Changing an antibody Fv against Chlamydia CPn_0497

The target is CPn_0497, a UPF0235 family protein from Chlamydia, and the binder is an antibody Fv. Computation, rather than measurement, supplies every structure here and every verdict on whether binding rises, falls or holds.

Target sequence: MDDSWILEVKVTPKAKENKIVGFDGQALKVRVTEPPEKGKANDAVISLLAKALSLPKRDVTLIAGETSRKKKFLLPNRVQDIIFSLHIDV

Starting design: VH: QVQLQQWGAGLLKPSETLSLTCAVYGGSVRNSLWSWIRQPPGKGLEWIGEIYDSVVINYNPSLKSRVTMSVDTSKNQFSLKVSSVTAADTAVYFCARVDVKRNYFDVWGKGTTVTVSS VL: QSVLTQPPSASGTPGQRVSISCSGSSSNIGIFSVWWYQQLPGTAPKLLIFNNDERPSGVPDRFSGSKSGTSASLAISGLRSEDEADYYCAAMVNRSGTKVFGTGTKVTVL

In silico complex, binder last:
Amino acid sequence: MDDSWILEVKVTPKAKENKIVGFDGQALKVRVTEPPEKGKANDAVISLLAKALSLPKRDVTLIAGETSRKKKFLLPNRVQDIIFSLHIDV
Amino acid sequence: QVQLQQWGAGLLKPSETLSLTCAVYGGSVRNSLWSWIRQPPGKGLEWIGEIYDSVVINYNPSLKSRVTMSVDTSKNQFSLKVSSVTAADTAVYFCARVDVKRNYFDVWGKGTTVTVSS
Amino acid sequence: QSVLTQPPSASGTPGQRVSISCSGSSSNIGIFSVWWYQQLPGTAPKLLIFNNDERPSGVPDRFSGSKSGTSASLAISGLRSEDEADYYCAAMVNRSGTKVFGTGTKVTVL
């Protein structure tokens, strides 16, 4: 079983676009167009991360912050270098 | 409220494998983040690693080649093995739960003293 | 070896204020939050401060934390004999989740 990694994400829902903004300290800032209600923002963040990292959605697991803008996701270690190389601290 | 009870062999010879178990009461081992921390006599705390459910998140790089952590969901327990022990592995070993949201050790076992003979 | 350096000891008399430094770098404390743990003799550590300056329920407000740049500080005001313990800072040292404790400080109440 592959090792995994926990990514902290700070989500801005109801934004004008779906975008990975960059790191702000320890958290990756992410904007999604979907509202926070009924898990819509969560699904949008999962889709955005999966697409950006070339992962199936099932490999992007929300493990904390289901109702909070500060969320934690379990991701495969193999994508760690990808996300760090695409973004720099803001 | 979650409580942790830990046990394992306390006296080892060099080259043996250290094996410790931590039982979880008042909660589930599943969907939680678990850790082991050790403290050599008269010295500071050293983080060993963490495991989420049955997925290893990370090990201390200085120990990674010798350490295995695991979860047994049927027994509601998690475990630590350290292979090829030496006197440097003599320590009190603590199991702990990590609060996933705030990332701190929020529940600790009472510790197990492990002595590796010289 | 720890990358977070603390003074090995600190002391004060009852009622005094004691401060403990935790020196890190731009790659750990400069990016990541700092935690503080108290370890009374013969016991497991106990959380005192999380997220640099927040106290969990049950920790008296005479314990306070702060962070500036690449360093953090724990202050104990109104020092009491029961505060005699070892104190450890902790932080992540990378985004992959490696955690490190500081070298530890023994506080003695005179």
């Amino acid at each position: 079983m592959d090792d995994s990694w926990i990514l902290e994400v700070k989500v801005t829902p109801k934004a004008k676009e779906n975008k990975i903004v960059g790191f702000d300290g320890q958290a990756l800032k992410v904007r999604v167009t979907e509202p926070p209600e009924k898990g819509k923002a969560n699904d949008a963040v999962i889709s955005l991360l999966a697409k950006a990292l070339s992962l199936p959605k099932r490999d992007v697991t929300l493990i904390a912050g289901e109702t909070s803008r500060k969320k934690k996701f379990l991701l495969p270690n193999r994508v760690q270098d990808i996300i760090f190389s695409l973004h720099i601290d803001v | 409220q979650v409580q942790l009870q830990q046990w394992g062999a306390g006296l080892l010879k060099p080259s043996e494998t250290l094996s410790l178990t931590c039982a979880v009461y008042g909660g589930s081992v599943r969907n939680s983040l678990w850790s082991w921390i050790r403290q050599p006599p008269g010295k500071g705390l050293e983080w060993i690693g963490e495991i989420y459910d049955s997925v290893v998140i990370n090990y201390n790089p200085s120990l990674k080649s010798r350490v295995t952590m695991s979860v047994d969901t049927s027994k509601n327990q998690f475990s630590l093995k350290v292979s090829s022990v030496t006197a440097a592995d003599t320590a009190v070993y603590f199991c702990a739960r990590v609060d996933v949201k705030r990332n701190y050790f929020d529940v600790w076992g009472k510790g197990t003293t492990v002595t590796v003979s010289s | 070896q720890s990358v977070l350096t603390q003074p090995p000891s600190a002391s004060g008399t009852p009622g005094q204020r004691v401060s403990i430094s935790c020196s890190g770098s731009s790659s750990n404390i400069g990016i990541f939050s700092v935690w503080w743990y108290q370890q009374l003799p013969g016991t497991a550590p106990k959380l005192l401060i999380f997220n640099n300056d927040e106290r969990p329920s049950g920790v008296p407000d005479r314990f306070s934390g702060s962070k500036s740049g690449t360093s953090a500080s724990l202050a104990i005001s109104g020092l009491r004999s029961e505060d005699e313990a070892d104190y450890y800072c902790a932080a992540m040292v990378n985004r992959s989740g490696t955690k490190v404790f500081g070298t530890g400080t023994k506080v003695t109440v005179l």

Binder residues are labelled VH or VL and numbered sequentially along each chain; residues without a chain label are the target's. At the site, the VH loops meet strand residues including Ser4, Ile6, Ile63, Ala64 and Lys72. The VL loops meet Phe23, the loop residues Gly25 and Gln26, and Phe84 on a helix. Each trial changes the reference, meaning the best design so far, which at first is the starting design.

Trial 1. Does changing VH Ile57 to Phe and VL Ile31 to Gln tend to improve or spoil predicted binding?

Result: It spoils it badly. In the reference, VH Ile57 in CDR-H2 rests against Ser4 and Ile6, and VL Ile31 in CDR-L1 against Gly25. The variant cannot be placed reliably on the target, so contacts cannot explain the loss or single out either change.

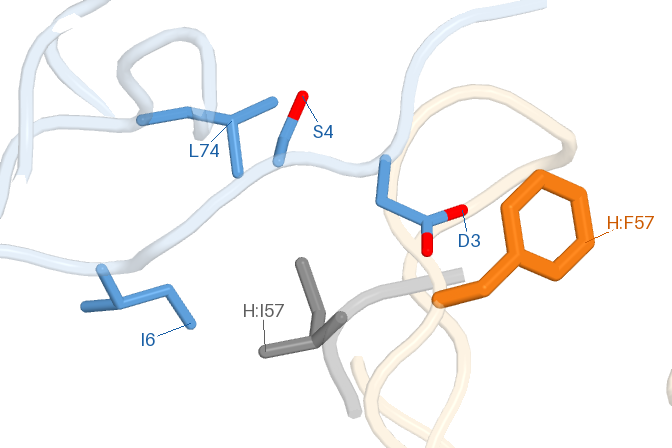
VH Ile57 to Phe, overlaid on the reference pose near Ser4 and Ile6, with the old side chain gray, the new one orange and target residues blue. Throughout, dashed lines are the polar contacts of just the one model drawn; only those that persist from model to model count as bonds in the text.

Trial 2. Does VH Val100 to Tyr give the target a stronger predicted partner than the reference?

Result: No, a much weaker one. VH Val100 in CDR-H3 sits against Ile63 and Ala64, and its backbone hydrogen bonds to Lys72. No dependable pose emerges with tyrosine, whose ring may be too large for this spot.

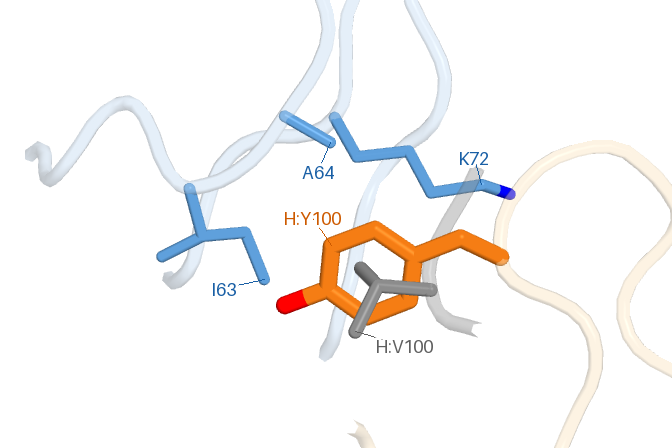
VH Val100 to Tyr, with target Ile63, Ala64 and Lys72.

Trial 3. Would you expect VH Asn103 to Asp, with VL Ser33 to Asn, to help the binder engage the target?

Result: Yes, the pair is predicted to help greatly, and it enters the reference. VH Asn103 in CDR-H3 only grazes Lys72, whereas aspartate forms a salt bridge with it, despite the like charge of nearby Glu8. VL position 33 in CDR-L1 keeps its backbone hydrogen bond to Gln26. Elsewhere, VH Val100 gains packing against Lys72, and VL Arg95 loses a salt bridge to Asp89. The new charge pair plausibly contributes, but the changes are not separated.

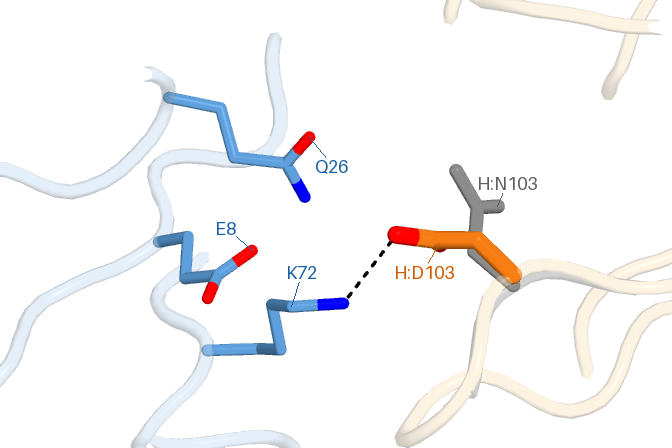
VH Asn103 to Asp, with target Glu8, Gln26 and Lys72.

Trial 4. Suppose VH Asp103 to Ser is introduced. Is binding predicted to drop?

Result: Yes, it is predicted to drop sharply. The salt bridge with Lys72 gives way to a hydrogen bond, and VH Val100 stops packing against that lysine. In this design, a neutral hydroxyl appears to be a poor substitute for a negative charge.

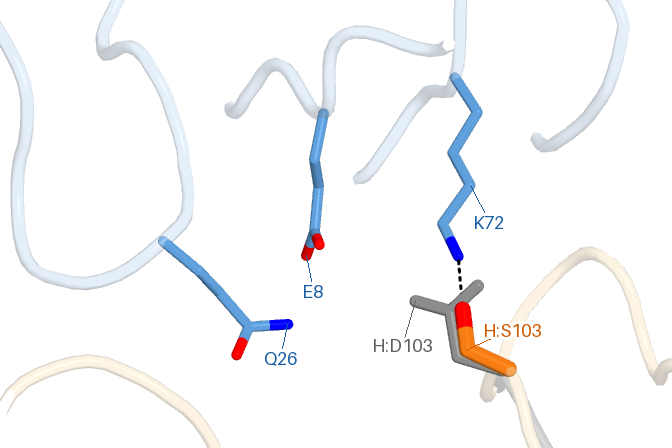
VH Asp103 to Ser, with target Glu8, Gln26 and Lys72.

Trial 5. Would VH Val56 to Tyr be a gain or a loss for predicted binding?

Result: A loss. VH Val56 in CDR-H2 bonds backbone to backbone with Ser4. Tyrosine instead lies against Ser4, Trp5, Ile6 and Leu74, while the backbone of VH Val55 picks up a hydrogen bond to Ser4. VH Leu33 and VH Ile57 lose touch with Ile6, so fitting the ring may cost more than its contacts return.

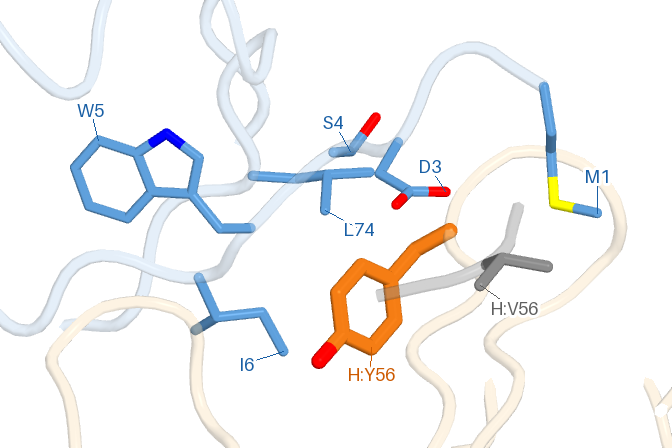
VH Val56 to Tyr, with target Ser4, Trp5, Ile6 and Leu74.

Trial 6. Is VL Phe32 to Ser predicted to improve binding or spoil it?

Result: It seems to do neither, so the reference stays. This CDR-L1 position trades packing against Gln26 for a hydrogen bond with it. The glutamine apparently accepts either kind of partner.

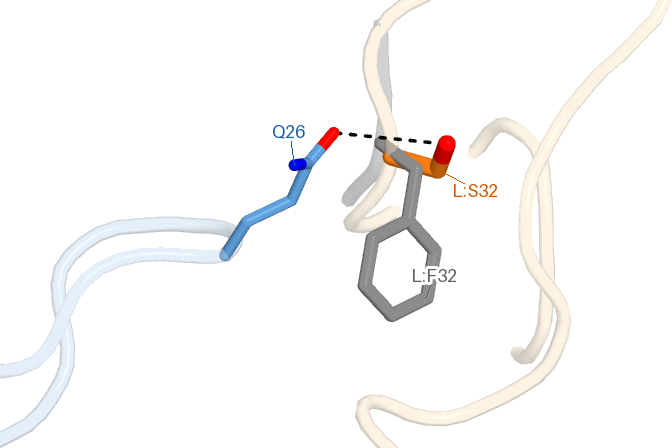
VL Phe32 to Ser, beside target Gln26.

Trial 7. Does VH Arg102 to Asp make a stronger predicted partner for the target?

Result: Yes, a stronger one, which becomes the reference. The CDR-H3 arginine has no lasting contact with the target. Aspartate forms a salt bridge with Lys70, and the backbone of VH Lys101 gains a hydrogen bond to the same residue. Reversing the charge probably suits a surface bearing Lys70 and Lys72.

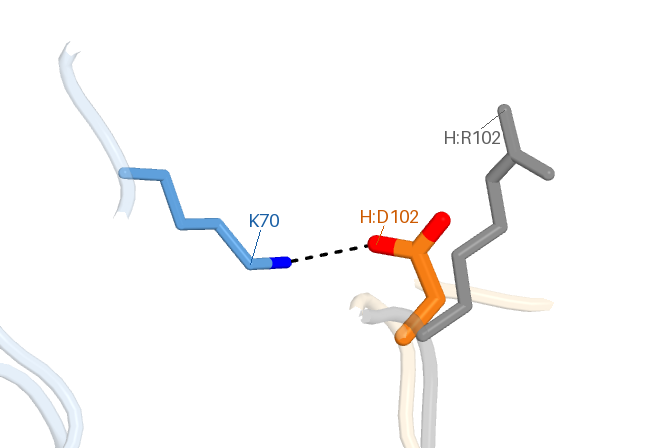
VH Arg102 to Asp, beside target Lys70.

Trial 8. Should VL Arg95 to Tyr help the binder engage?

Result: No, predicted engagement seems unaffected. In CDR-L3, either side chain lies against Phe23 and Phe84 and hydrogen bonds to the backbone of Gly25. Tyrosine adds contact with Gln26 and gives up a backbone hydrogen bond to Trp5. The shared contacts may matter more than the charge.

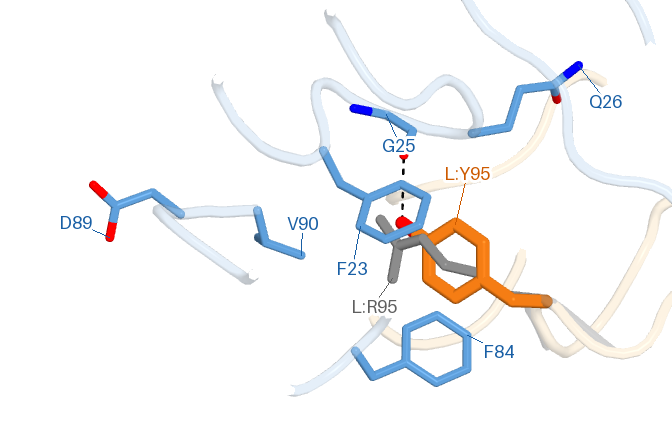
VL Arg95 to Tyr, with target Phe23, Gly25, Gln26 and Phe84.

Trial 9. Assume VH Val100 to Leu accompanies VL Arg95 to Tyr. Is binding predicted to drop?

Result: No, it is predicted to stay level. The tyrosine behaves as before. Leucine keeps the backbone hydrogen bond to Lys72 but loses valine's packing against Ile63, Ala64 and Lys72. The contacts do not explain why this costs so little.

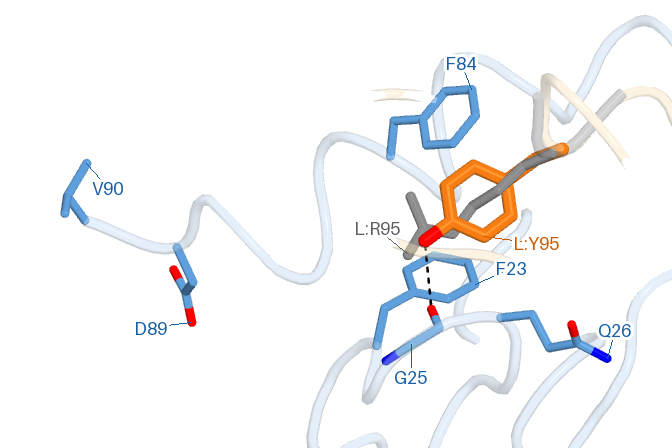
VL Arg95 to Tyr, among target Phe23, Gly25, Gln26 and Phe84.

Trial 10. Would VH Asp103 to Pro, with VL Phe32 to Tyr, be a gain or a loss?

Result: A large loss in predicted binding. Proline scarcely reaches Lys72 and cannot form the salt bridge, while VL Tyr32 keeps the contact with Gln26. Hydrogen bonds from VH Lys101 to Lys70 and from VL Arg95 to Gly25 also disappear. Proline's rigid backbone may distort CDR-H3, though neither change is tested alone.

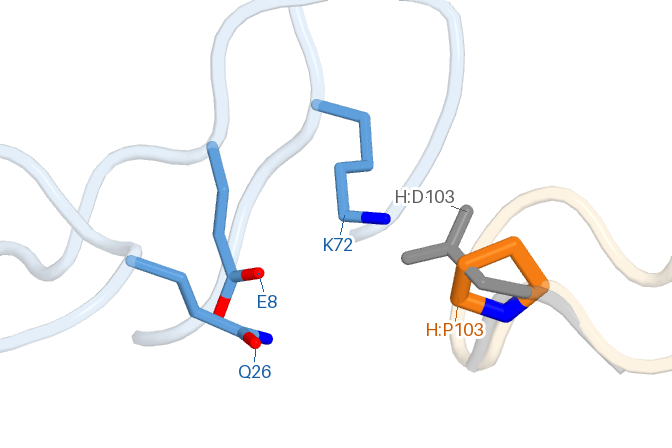
VH Asp103 to Pro, with target Glu8, Gln26 and Lys72.

Trial 11. On the present reference, does VH Asp103 to Ser tend to improve or spoil predicted binding?

Result: It seems to do neither. Serine hardly meets Lys72, VH Val100 loses its packing there, and VH Lys101 loses its backbone bond to Lys70. The same change is costly in trial 4, and the only sequence difference now is VH Asp102. That neighbouring acid may supply enough negative charge to make this one dispensable.

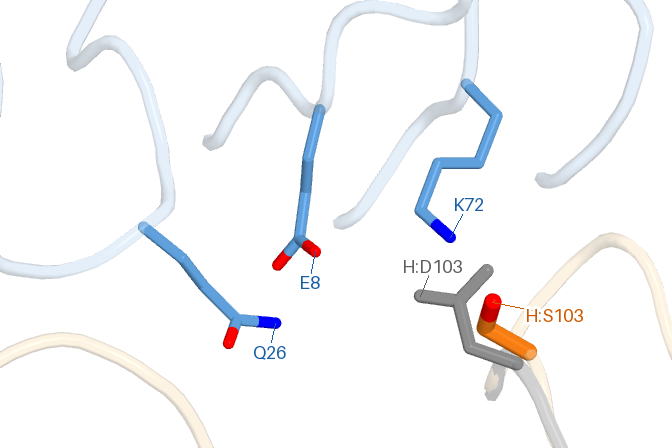
VH Asp103 to Ser, near target Glu8, Gln26 and Lys72.

Trial 12. Do VH Val55 to Ile and VL Ser96 to Thr give the target a stronger predicted partner?

Result: No, an equivalent one. Isoleucine in CDR-H2 touches Ser4 just as valine does. In CDR-L3, threonine exchanges serine's hydrogen bond to Gln80 for contact with Phe84, possibly an even trade.

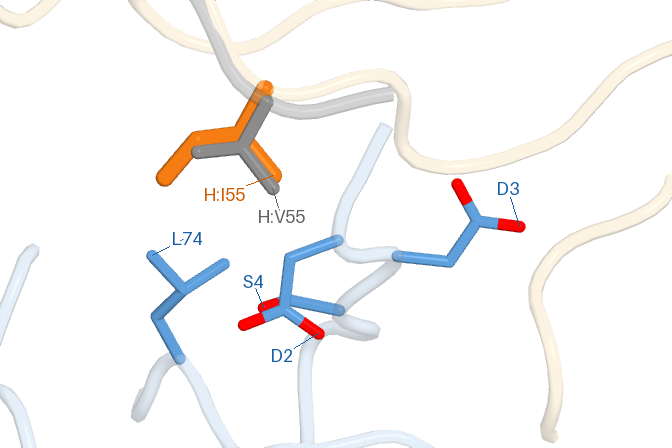
VH Val55 to Ile, with target Asp3, Ser4 and Leu74.

Trial 13. Would you expect VH Asp103 to Glu to help engagement?

Result: No, modelled engagement is about the same. The longer acid still forms a salt bridge with Lys72 and no longer sits close to Glu8. That relief may be offset as VH Val100 loses packing against Lys72 and VH Lys101 loses its bond to Lys70.

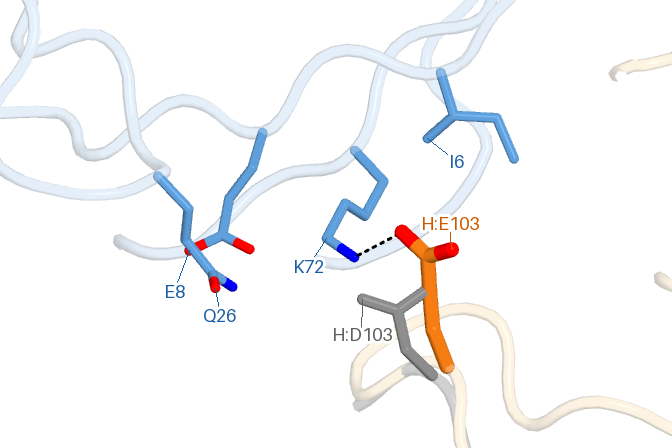
VH Asp103 to Glu, with target Ile6, Glu8, Gln26 and Lys72.

Trial 14. Suppose VL Asn33 to Pro and VL Arg95 to Lys are introduced. Is binding predicted to drop?

Result: Yes, a steep drop is predicted. Proline still touches Gln26, but the backbone hydrogen bond is gone, perhaps because proline lacks an amide hydrogen. Lysine keeps only the contact with Phe84, losing Phe23 and the hydrogen bonds to Trp5 and Gly25. Either change, or both, could be responsible.

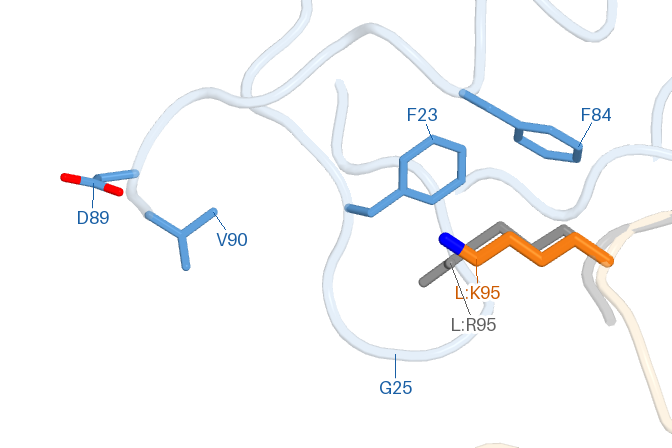
VL Arg95 to Lys, with target Phe23, Gly25 and Phe84.

Trial 15. Would VL Arg95 to Tyr plus VL Ser96 to Thr be a gain or a loss for predicted binding?

Result: Neither one. Tyrosine again preserves the contacts with Phe23, Phe84 and Gly25, and threonine again leaves Gln80 for Phe84. This patch seems able to accommodate several arrangements equally well.

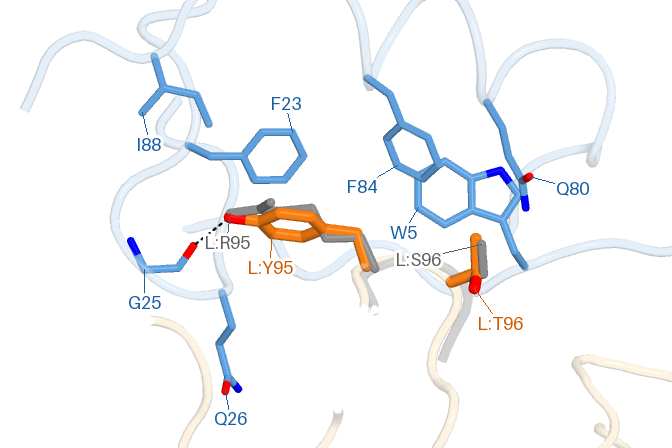
VL Arg95 to Tyr and VL Ser96 to Thr, with target Phe23, Gly25, Gln80 and Phe84.

Trial 16. Does VH Lys101 to Leu, with VL Ser96 to Val, tend to improve or spoil predicted binding?

Result: It tends to improve it, and both changes join the reference. Leucine in CDR-H3 settles against Ala64, Gly65 and Lys70, keeping the backbone bond to Lys72 but not the one to Lys70. Valine swaps the Gln80 hydrogen bond for contact with Phe84. In CDR-H2, VH Val55 gains a backbone bond with Ser4, and VH Val56 gains packing against Ser4 and Trp5. Meanwhile, VH Leu33 and VH Ile57 leave Ile6, and VH Tyr52 leaves Leu74. Added nonpolar contact and less positive charge near the target's lysines may both help, but neither change can be credited alone.

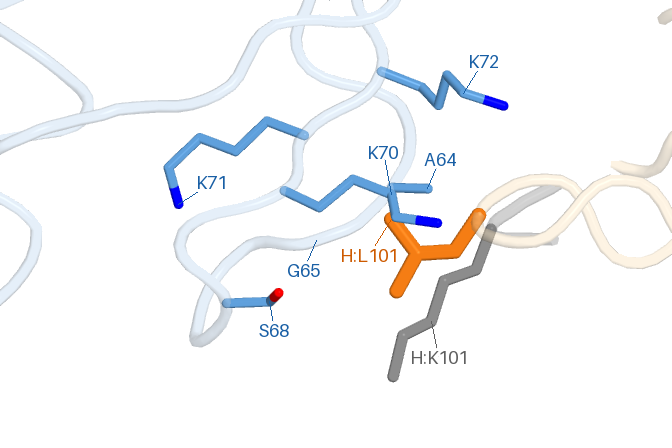
VH Lys101 to Leu, with target Ala64, Gly65, Lys70 and Lys72.

Trial 17. Does VH Leu101 to Trp offer the target a stronger predicted partner than the reference?

Result: No, a far weaker one. Tryptophan keeps leucine's contacts, adds Ser68 and restores the backbone bond to Lys70, so the local contacts do not explain the result. Farther away, VH Val55 trades its Ser4 backbone bond for packing, VH Val56 loses Ser4 and Trp5, and VH Leu33 and VH Ile57 return to Ile6. The bulky ring may shift how the whole binder sits.

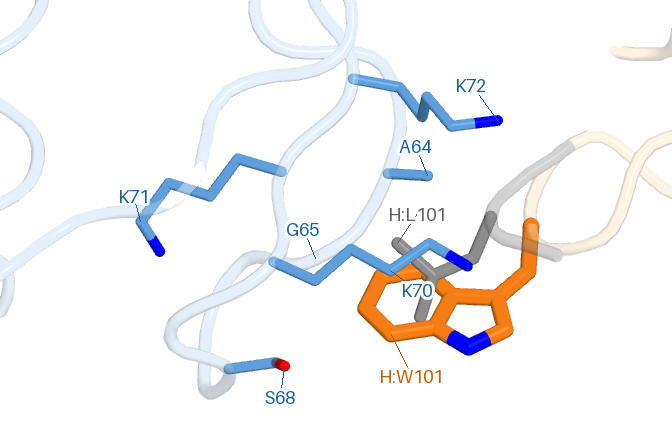
VH Leu101 to Trp, with target Ala64, Gly65, Ser68 and Lys70.

Trial 18. Would you expect VH Val100 to Trp, with VH Leu101 to Tyr, to help the binder engage?

Result: No, the pair is predicted to hinder engagement severely. Tryptophan reaches Ile6 and keeps Ile63 and Ala64, but retains only the backbone bond to Lys72. Tyrosine touches Gly65 and hydrogen bonds to it and to Lys70, while losing leucine's packing against Ala64 and Lys70 and its bond to Lys72. The changes are not separated, but trials 2 and 17 also suggest that large rings fit poorly here.

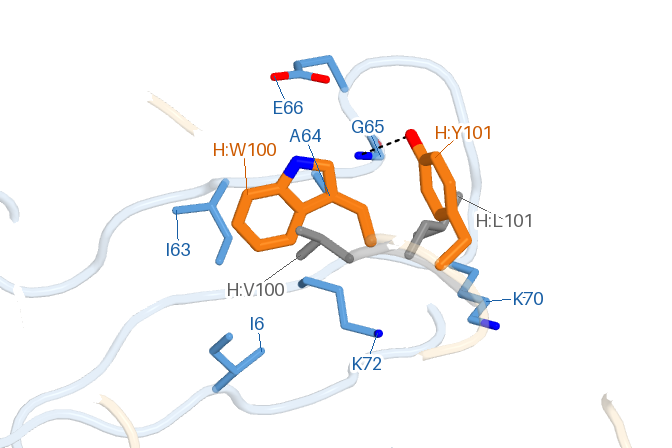
VH Val100 to Trp and VH Leu101 to Tyr, with target Ile63, Ala64, Gly65, Lys70 and Lys72.

The best design overall comes from trial 16. It carries VH Lys101 to Leu, VH Arg102 to Asp, VH Asn103 to Asp, VL Ser33 to Asn and VL Ser96 to Val. Its interface is modelled with confidence, and it is predicted to bind far better than the start.

Final design: VH: QVQLQQWGAGLLKPSETLSLTCAVYGGSVRNSLWSWIRQPPGKGLEWIGEIYDSVVINYNPSLKSRVTMSVDTSKNQFSLKVSSVTAADTAVYFCARVDVLDDYFDVWGKGTTVTVSS VL: QSVLTQPPSASGTPGQRVSISCSGSSSNIGIFNVWWYQQLPGTAPKLLIFNNDERPSGVPDRFSGSKSGTSASLAISGLRSEDEADYYCAAMVNRVGTKVFGTGTKVTVL

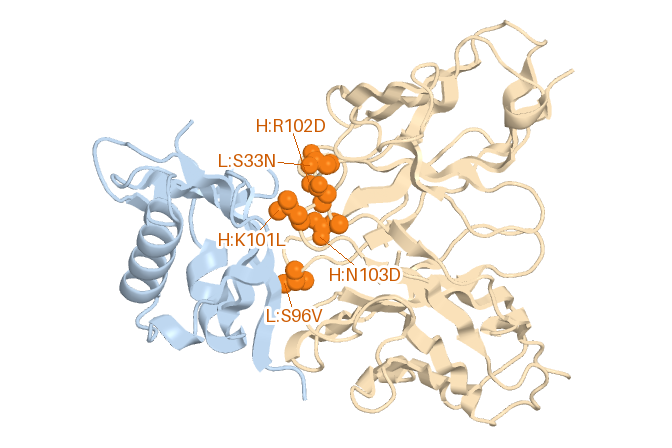
The whole final complex, with the target pale blue, the binder pale orange and side chains that differ from the start as orange spheres.

What does this target want from a binder? The predictions favor a CDR-H3 that combines moderately sized aliphatic side chains with negative charge. That means valine at VH 100, where leucine also seems tolerated, and leucine at VH 101, together covering Ile63 to Gly65. Aspartates at VH 102 and 103 face Lys70 and Lys72. With VH Asp102 present, glutamate or serine serves about as well at VH 103.

Elsewhere, the predictions favor valine over tyrosine at VH 56, beside the Ser4 strand. VL 95 can be arginine or tyrosine, either of which spans Phe23 and Phe84 and bonds to Gly25. VL 32 accepts phenylalanine or serine, while VL Asn33 by Gln26 and VL Val96 by Phe84 are supported only as parts of paired changes.

The predictions argue against large aromatic rings at VH 100 and 101, and against leaving both VH 102 and 103 without an acid. Proline at VH 103 or VL 33, lysine at VL 95, phenylalanine at VH 57 and glutamine at VL 31 also warrant caution, although each fares badly only in a trial that includes another change.